# Tuning an antibody against a Halorientalis flagella cluster protein

The target is a flagella cluster protein from Halorientalis, possibly a single domain of it.

Target sequence: MEGYDELVSSLTPRQESDSVTIHQNTVGLACPACEEPFDNLIVCKDEYNSLELDFAMDLCTATHDGNPLLFTHKH

Starting antibody Fv, with heavy (HC) and light (LC) chains each numbered sequentially: VH: EVKLVESGGGLVKPGGSLKLSCAASGFKLFHHTMSWVRQTPEKRLEWVVSIDYAGNSNYLDSVKGRFTVSRDNARNILYLQMTSLRSEDTAMYFCARNFTNPRESSAFGDVWGAGTSVTVSS VL: DVLMTQTPLSLPVSLGDQASISCRSSQTLLDSRGNTNLDWFLQKPGQSPKLLIYKVSNRFSGVPDRFSGSGSGTDFTLKISRVEAEDLGVYYCFQKLQNSRTFGGGTKLEIK

In silico complex, binder last:
């Protein structure tokens, strides 16, 4: 994904663990998949990833260097 | 103050090349999908190309392979490299910004430049 | 590609009249997320286009409430309840659907 480093540097870090990094979109960036603003970027660090979602939400997906990227949207 | 200023237009012969620039101020270019839009002498508006921060670009079919959009985020400048120019490419070229709002959504064209004129003629 | 047909091409009015401008698409503009990206622009003489209405009916910031947009599917309307001198110019509709982005041909609002 082009522009990944600048994307991440533009977002607000919310959570970092061994398995995931979560960044909040506090600047209103558009999702590269759907062109609507996204809420959070989730960067999955593991070869296999499992996420538990507490609410209904829409997900757009991308990859960067083999890592899944999830752009979350309010449903 | 949010502002877009186009430059680099001029008179060129068919088959020639031009590189247009759009200098942005008052906002970070990276944060927005940016577009080039042209207006023909007949006053028809044609969307030419857009580019987002991820490098996704989408071109008008008639310019695909001849025009290349790019940007320099450090200098806050959007570019349009035009090659193999044809008479039908004669137009006023505008750059435009997508409106984005975390609570609402995005829409095309909340800020436009004044345009730069391109004439392709023998 | 999605074709946008705009009518009328010219709309002569007296100041204070109501004006109505139509835009029709060659296919539905309702996307898979439930959005309809149909926008309206005004280009005054010697100026660049200015956004008036986005997503069918949302007035952009600073746009007077005498402007309203409506419609769905393939048929859309811009209404001006009382035309003022600053409303004169060319109105364009614009659609975004997947990779397609096209303008209508324009409607010139001018004084009788």
């Amino acid at each position: 994904m082009e522009g990944y480093d600048e994307l991440v540097s533009s977002l607000t870090p919310r959570q970092e663990s061994d398995s995931v990094t979560i960044h909040q979109n506090t600047v209103g960036l558009a999702c590269p998949a759907c062109e609507e603003p996204f809420d959070n970027l989730i960067v999955c660090k593991d070869e296999y990833n499992s996420l538990e979602l507490d609410f209904a939400m829409d997900l757009c997906t991308a990859t960067h260097d083999g890592n899944p990227l999830l752009f979350t949207h309010k449903h | 103050e949010v502002k877009l200023v186009e430059s680099g237009g001029g008179l060129v012969k068919p088959g020639g090349s031009l590189k247009l620039s759009c200098a942005a101020s008052g906002f970070k270019l990276f944060h927005h999908t940016m577009s080039w839009v042209r207006q023909t002498p007949e006053k028809r508006l044609e969307w030419v190309v857009s580019i987002d921060y991820a490098g996704n670009s989408n071109y008008l079919d008639s310019v695909k392979g001849r025009f290349t959009v790019s940007r320099d985020n450090a200098r806050n400048i959007l570019y349009l490299q035009m090659t193999s120019l044809r008479s039908e490419d004669t137009a006023m070229y505008f750059c435009a910004r997508n409106f984005t709002n975390p609570r609402e959504s995005s829409a095309f064209g909340d800020v436009w430049g004044a345009g730069t004129s391109v004439t392709v003629s023998s | 590609d999605v074709l946008m047909t705009q009518t009328p091409l010219s709309l002569p009015v007296s100041l204070g009249d109501q004006a109505s401008i139509s835009c029709r698409s060659s296919q539905t503009l309702l996307d898979s997320r439930g959005n309809t990206n149909l926008d309206w622009f005004l280009q005054k003489p010697g100026q660049s286009p200015k956004l008036l209405i986005y997503k069918v009916s949302n007035r952009f910031s600073g746009v007077p409430d005498r402007f309203s947009g409506s419609g769905s599917g393939t048929d859309f309307t811009l209404k001006i309840s009382r035309v003022e001198a600053e409303d004169l110019g060319v109105y364009y509709c614009f659609q975004k659907l997947q990779n397609s982005r096209t303008f209508g041909g324009g409607t010139k609002l001018e004084i009788k």

Every structure and outcome here is computed, and none comes from a measurement.

## Candidate 1

Q: What happens with methionine in place of HC Tyr53, histidine in place of HC Gly55 and asparagine in place of HC Ser105?

A: The candidate is predicted to bind more weakly than the starting design, and its pose is uncertain. HC Tyr53, in CDR-H2, packs against target Met1, Leu7, Ala30 and Pro32 and hydrogen-bonds to the Ala30 backbone. The other two residues only graze the target. Losing the ring is a plausible cause, though the three mutations cannot be separated.

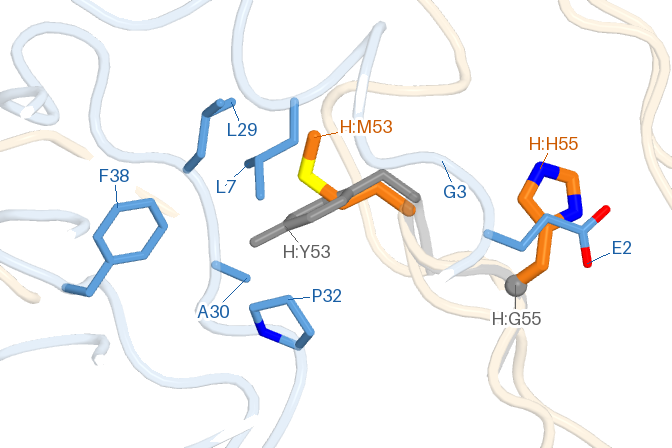
Methionine in place of HC Tyr53 and histidine in place of HC Gly55 near target Glu2, Leu7, Ala30 and Pro32, with old side chains gray, new ones orange and target residues blue. These views use one predicted model apiece and draw its polar contacts as dashes; the text follows the consensus of the predictions, so the two can differ.

## Candidate 2

Q: What about phenylalanine in place of HC Tyr53, serine in place of HC Ala54 and glutamine in place of HC Asn101?

A: Predicted binding is about the same, so the starting design stays. HC Phe53 keeps target Met1, Leu7 and Pro32 but loses Ala30, and HC Ser54 loosens the contact with target Met1. In CDR-H3, Gln101 remains marginal, while Pro102 gains target Val27 and Arg103 pairs with target Asp39. Gains and losses may cancel.

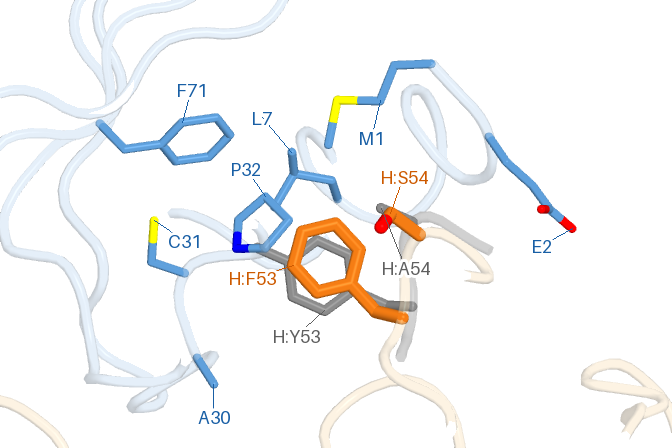
Phenylalanine in place of HC Tyr53 and serine in place of HC Ala54, near target Met1, Leu7, Ala30 and Pro32.

## Candidate 3

Q: How does the antibody fare with arginine in place of HC Ala54 and aspartate in place of LC Lys55?

A: It is predicted to bind more weakly, with no reliable pose. LC Lys55, in CDR-L2, forms a salt bridge with target Glu36, which aspartate would be expected to repel. Arginine may also be too bulky where HC Ala54 meets target Met1.

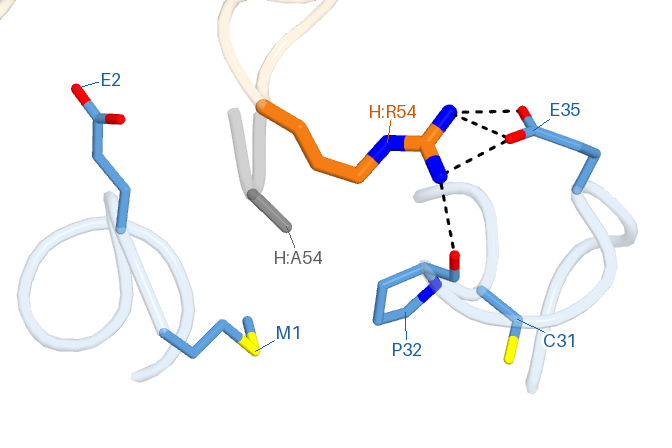
Arginine in place of HC Ala54, near target Met1, Glu2 and Pro32.

## Candidate 4

Q: What follows from serine in place of HC Asn56 and alanine in place of HC Ser105?

A: Weaker binding is predicted, and the antibody cannot be placed with confidence. HC Asn56 hydrogen-bonds to the backbone of target Pro32, which a shorter serine may not reach. HC Ser105 only brushes target Glu36 and Pro37, so its contacts explain little.

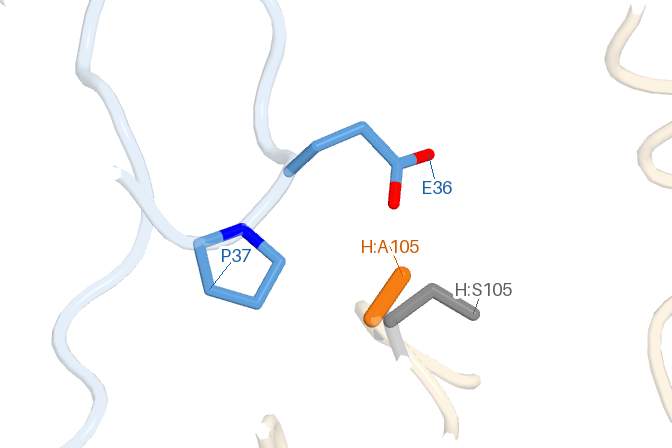
Alanine in place of HC Ser105, near target Glu36 and Pro37.

## Candidate 5

Q: What is the effect of asparagine in place of HC Asp52 and serine in place of HC Thr100?

A: This pair is predicted to bind more tightly and becomes the best design so far. HC Asp52 hardly meets target Pro32, whereas Asn52 packs on it and hydrogen-bonds to its backbone and to target Glu35. A neutral amide probably suits this acidic neighborhood better than a carboxylate.

HC Ser100 keeps the hydrogen bond to the target Gly28 backbone and adds packing on Ala30. Target Glu35 also gains HC Thr33 as a partner, but loses its salt bridges to LC Lys96 and Arg101.

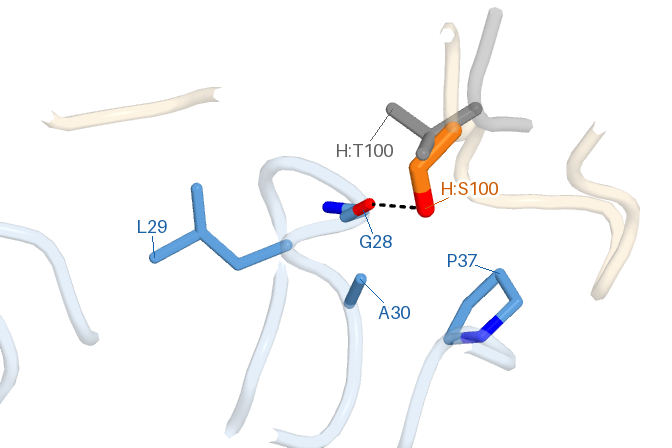
Serine in place of HC Thr100, near target Gly28, Leu29 and Ala30.

## Candidate 6

Q: What if CDR-H3 has glycine in place of HC Asn98, isoleucine in place of HC Glu104 and asparagine in place of HC Ser106?

A: The result is predicted to bind far more weakly than the best design so far, and its pose is doubtful. Isoleucine cannot keep the salt bridge from HC Glu104 to target Lys74. Asparagine may also disturb the hydrogen bonds from HC Ser106 to target Glu36 and the Glu35 backbone. HC Asn98 has little contact to lose.

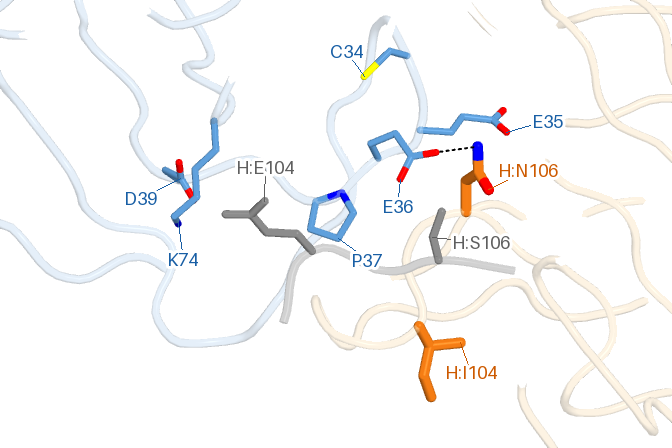
Asparagine in place of HC Ser106 and isoleucine in place of HC Glu104, near target Glu35, Glu36 and Lys74.

## Candidate 7

Q: And valine in place of HC Ser105, with alanine in place of LC Arg33?

A: The antibody is predicted to bind much more weakly, and no dependable pose emerges. LC Arg33, in CDR-L1, forms a salt bridge with target Asp58 and packs on Cys34 and His73. Alanine offers neither the charge nor the reach, although valine at the lightly engaged HC position 105 may contribute too.

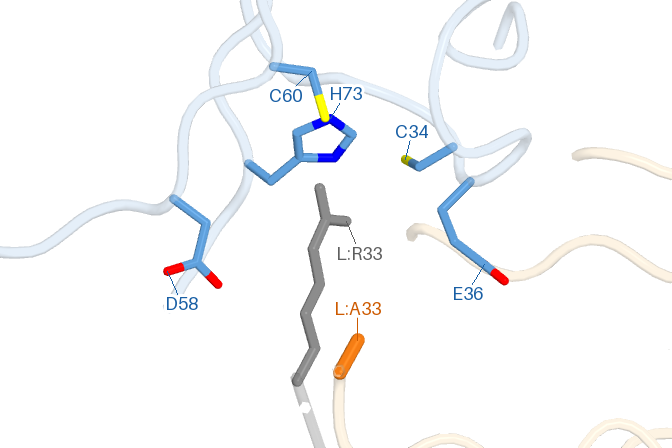
Alanine in place of LC Arg33, near target Cys34, Asp58 and His73.

## Candidate 8

Q: What comes of serine in place of HC Gly55, serine in place of HC Asn98 and glycine in place of HC Ser105?

A: Tighter binding is predicted, and all three mutations carry forward. HC Gly55 only skims target Glu2, while serine packs against it and adds a hydrogen bond, a plausible source of the gain. HC Ser98 makes no lasting contact, and HC Gly105 stays peripheral.

Elsewhere, HC Ser100 bonds to the target Ala30 backbone and HC Pro102 gains target Val27. HC His31 loses a hydrogen bond to target Ser10, and HC Glu104 stops packing on target Lys74.

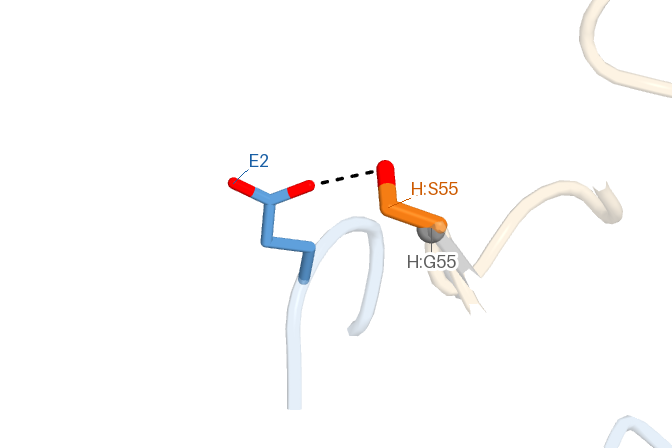
Serine in place of HC Gly55, beside target Glu2.

## Candidate 9

Q: What does aspartate in place of HC Phe30 do?

A: It is predicted to make the antibody bind far more weakly, leaving the pose unresolved. This CDR-H1 ring rests on target Gly3 and the helical Glu6. Aspartate removes a broad nonpolar surface and probably brings like charges together.

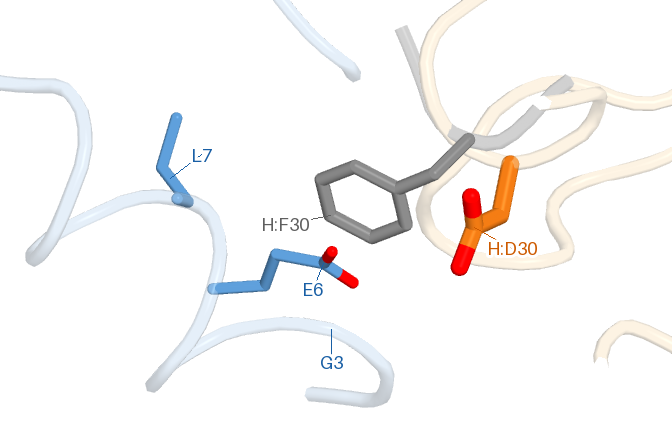
Aspartate in place of HC Phe30, near target Gly3, Glu6 and Leu7.

## Candidate 10

Q: How about tryptophan in place of HC Phe30, lysine in place of HC Thr33 and threonine in place of HC Pro102?

A: This combination is predicted to bind much more weakly, without a trustworthy pose. Tryptophan may overfill the site by target Gly3 and Glu6. Lysine complements target Glu35 in charge but may be too long to replace the threonine that packs and hydrogen-bonds there. Removing HC Pro102 could loosen CDR-H3 over target Val27 and Gly28. Any of these might be responsible.

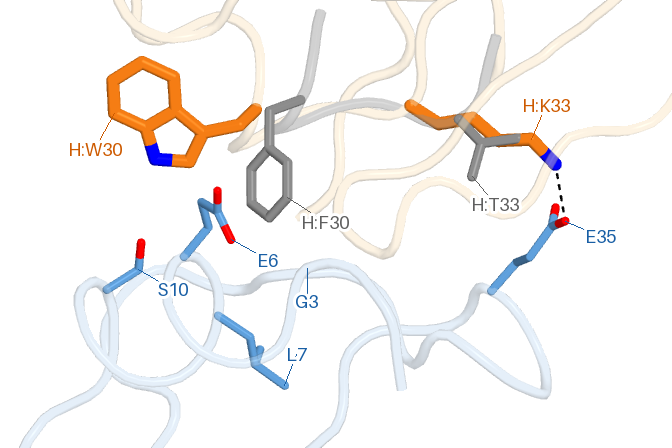
Tryptophan in place of HC Phe30 and lysine in place of HC Thr33, near target Gly3, Glu6, Leu7 and Glu35.

## Candidate 11

Q: What happens with isoleucine in place of HC Thr33, lysine in place of HC Asn101 and isoleucine in place of LC Asn35?

A: The candidate is predicted to bind more tightly and takes over as the best design so far. HC Ile33 gives up the hydrogen bond to target Glu35 but packs on both it and Ala30. LC Ile35 turns a glancing contact with target Glu36 into packing, while HC Lys101 stays at the margin.

LC Lys96 and Arg101 regain their salt bridges to target Glu35, and HC His31 again bonds to target Ser10. HC Asn52, Asn56 and Ser100 each lose a hydrogen bond. Nonpolar packing on the glutamates, with their charges paired, may outweigh those losses.

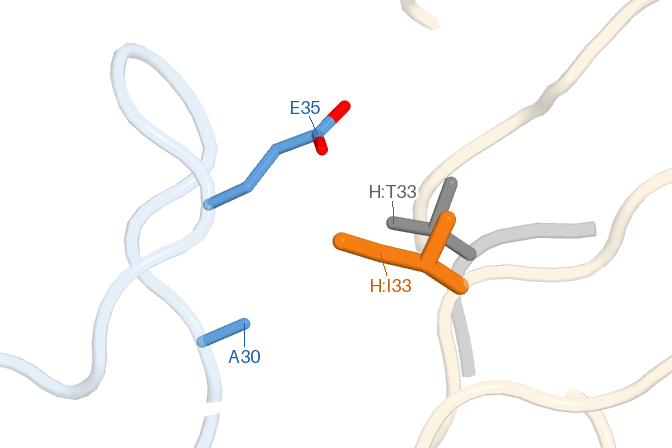
Isoleucine in place of HC Thr33, near target Ala30 and Glu35.

## Candidate 12

Q: What does phenylalanine in place of HC Tyr53 do on its own?

A: The antibody is predicted to bind more tightly, so the mutation is kept. The ring loses its hydrogen bond to the target Ala30 backbone, holds Leu7 and Pro32, and recovers Met1. This nonpolar patch seems to need the ring more than the hydroxyl. In candidate 2, the accompanying mutations or the different background may have masked the benefit.

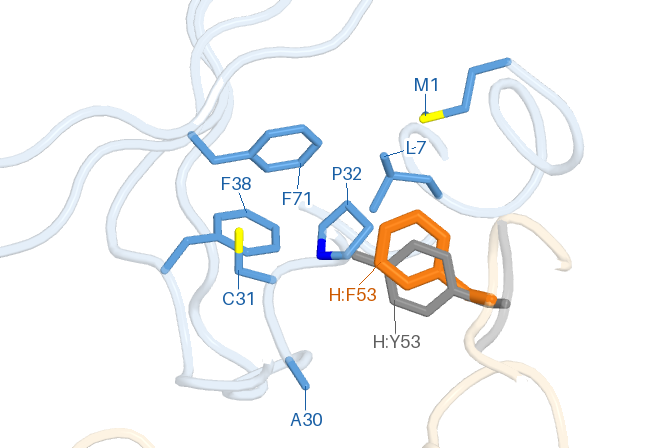
Phenylalanine in place of HC Tyr53, near target Met1, Leu7, Ala30 and Pro32.

## Candidate 13

Q: What about valine in place of HC Phe53, threonine in place of HC Ala54 and lysine in place of HC Ser100?

A: Far weaker binding is predicted, with the placement in doubt. Valine probably cannot span target Met1, Leu7 and Pro32. Threonine may crowd target Met1, and lysine may not fit where serine sits against target Gly28 and Ala30.

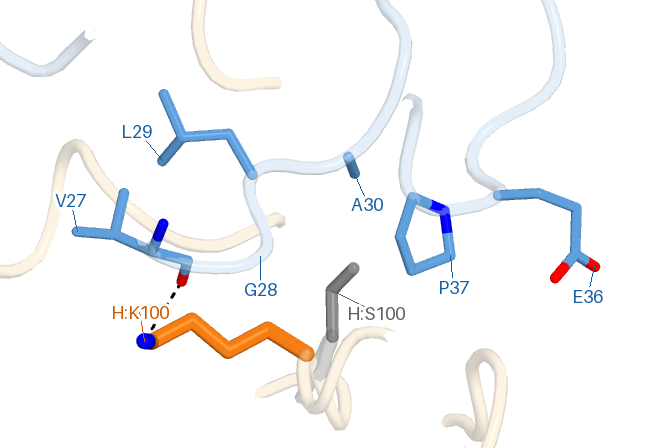
Lysine in place of HC Ser100, near target Val27, Gly28 and Ala30.

## Candidate 14

Q: What is the effect of valine in place of HC Phe30?

A: This design is predicted to bind far more weakly. Valine still packs on target Gly3 and Glu6 but misses Leu7, which phenylalanine reaches in the best design so far. Together with candidate 9, this suggests that the site needs a broad ring and that being nonpolar is not enough.

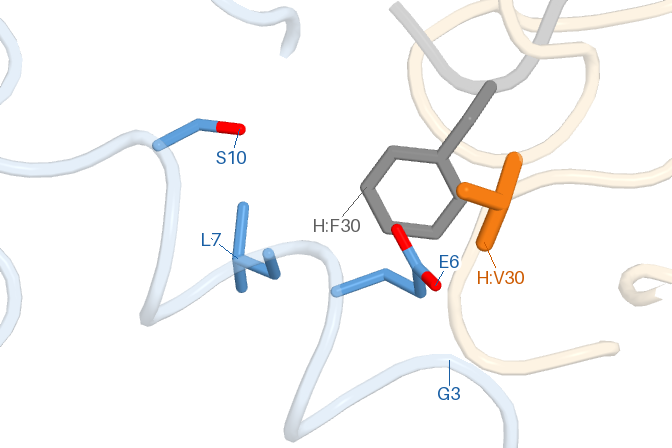
Valine in place of HC Phe30, near target Gly3, Glu6 and Leu7.

## Candidate 15

Q: What follows from arginine in place of HC Gly105, phenylalanine in place of HC Ser106 and asparagine in place of LC Arg33?

A: The candidate is predicted to bind much more weakly. LC Asn33 loses arginine's hold on target Asp58 and His73. HC Phe106 packs on target Glu35 and Glu36 and makes a backbone hydrogen bond to the latter, but lacks serine's hydroxyl. HC Arg105 merely brushes target Glu36.

HC Asn52, Ala54 and Ser100 also lose contacts, and new packing on target Val27 and Leu29 apparently fails to compensate.

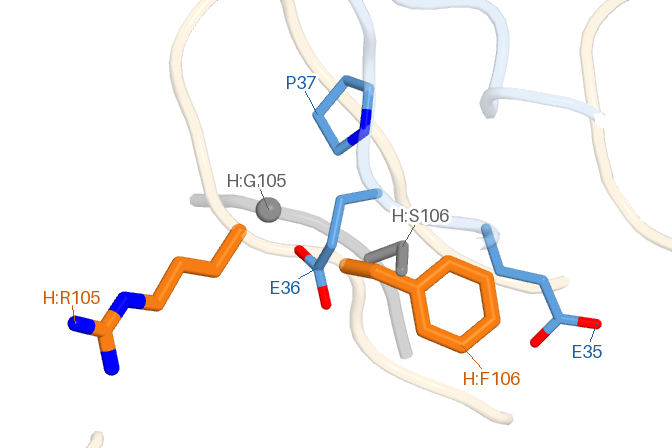
Phenylalanine in place of HC Ser106 and arginine in place of HC Gly105, near target Glu35, Glu36 and Pro37.

## The resulting design

The overall best is candidate 12, which also carries the mutations of candidates 5, 8 and 11. It is predicted to bind far more tightly than the starting design, with moderate confidence in the modelled interface.

Final sequence: VH: EVKLVESGGGLVKPGGSLKLSCAASGFKLFHHIMSWVRQTPEKRLEWVVSINFASNSNYLDSVKGRFTVSRDNARNILYLQMTSLRSEDTAMYFCARSFSKPREGSAFGDVWGAGTSVTVSS VL: DVLMTQTPLSLPVSLGDQASISCRSSQTLLDSRGITNLDWFLQKPGQSPKLLIYKVSNRFSGVPDRFSGSGSGTDFTLKISRVEAEDLGVYYCFQKLQNSRTFGGGTKLEIK

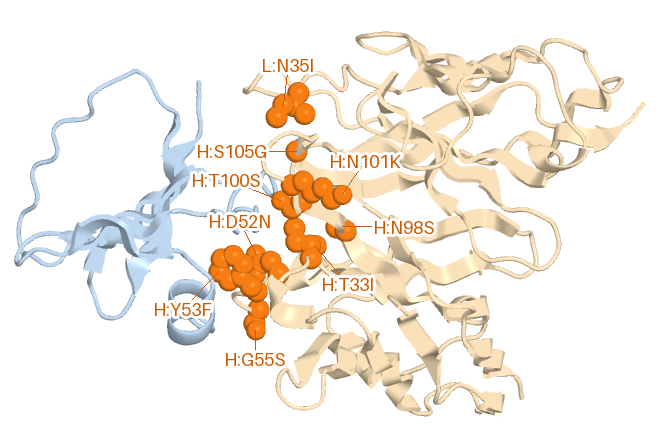
The whole final complex, with the target pale blue, the antibody pale orange and side chains that differ from the start as orange spheres.

## What this target wants

The predictions favor phenylalanine at HC 30, against target Gly3, Glu6 and Leu7, and at HC 53, against target Met1, Leu7 and Pro32. Single mutations support both choices, while the remaining preferences are inferred from contacts and grouped mutations.

Compact, neutral polar side chains appear to suit the hydrogen-bonding sites: HC Asn52 at target Pro32, HC Ser55 at target Glu2, HC Ser100 at target Gly28, and HC Ser106 at target Glu35 and Glu36. Those two glutamates take packing from HC Ile33 and LC Ile35, and salt bridges from LC Lys55, Lys96 and Arg101. LC Arg33 supplies the long, positive side chain that reaches target Asp58 and His73.

The predictions argue against losing either ring, placing acidic residues beside the target's glutamates, shortening LC Arg33, or adding bulk at HC 54, 100 and 106.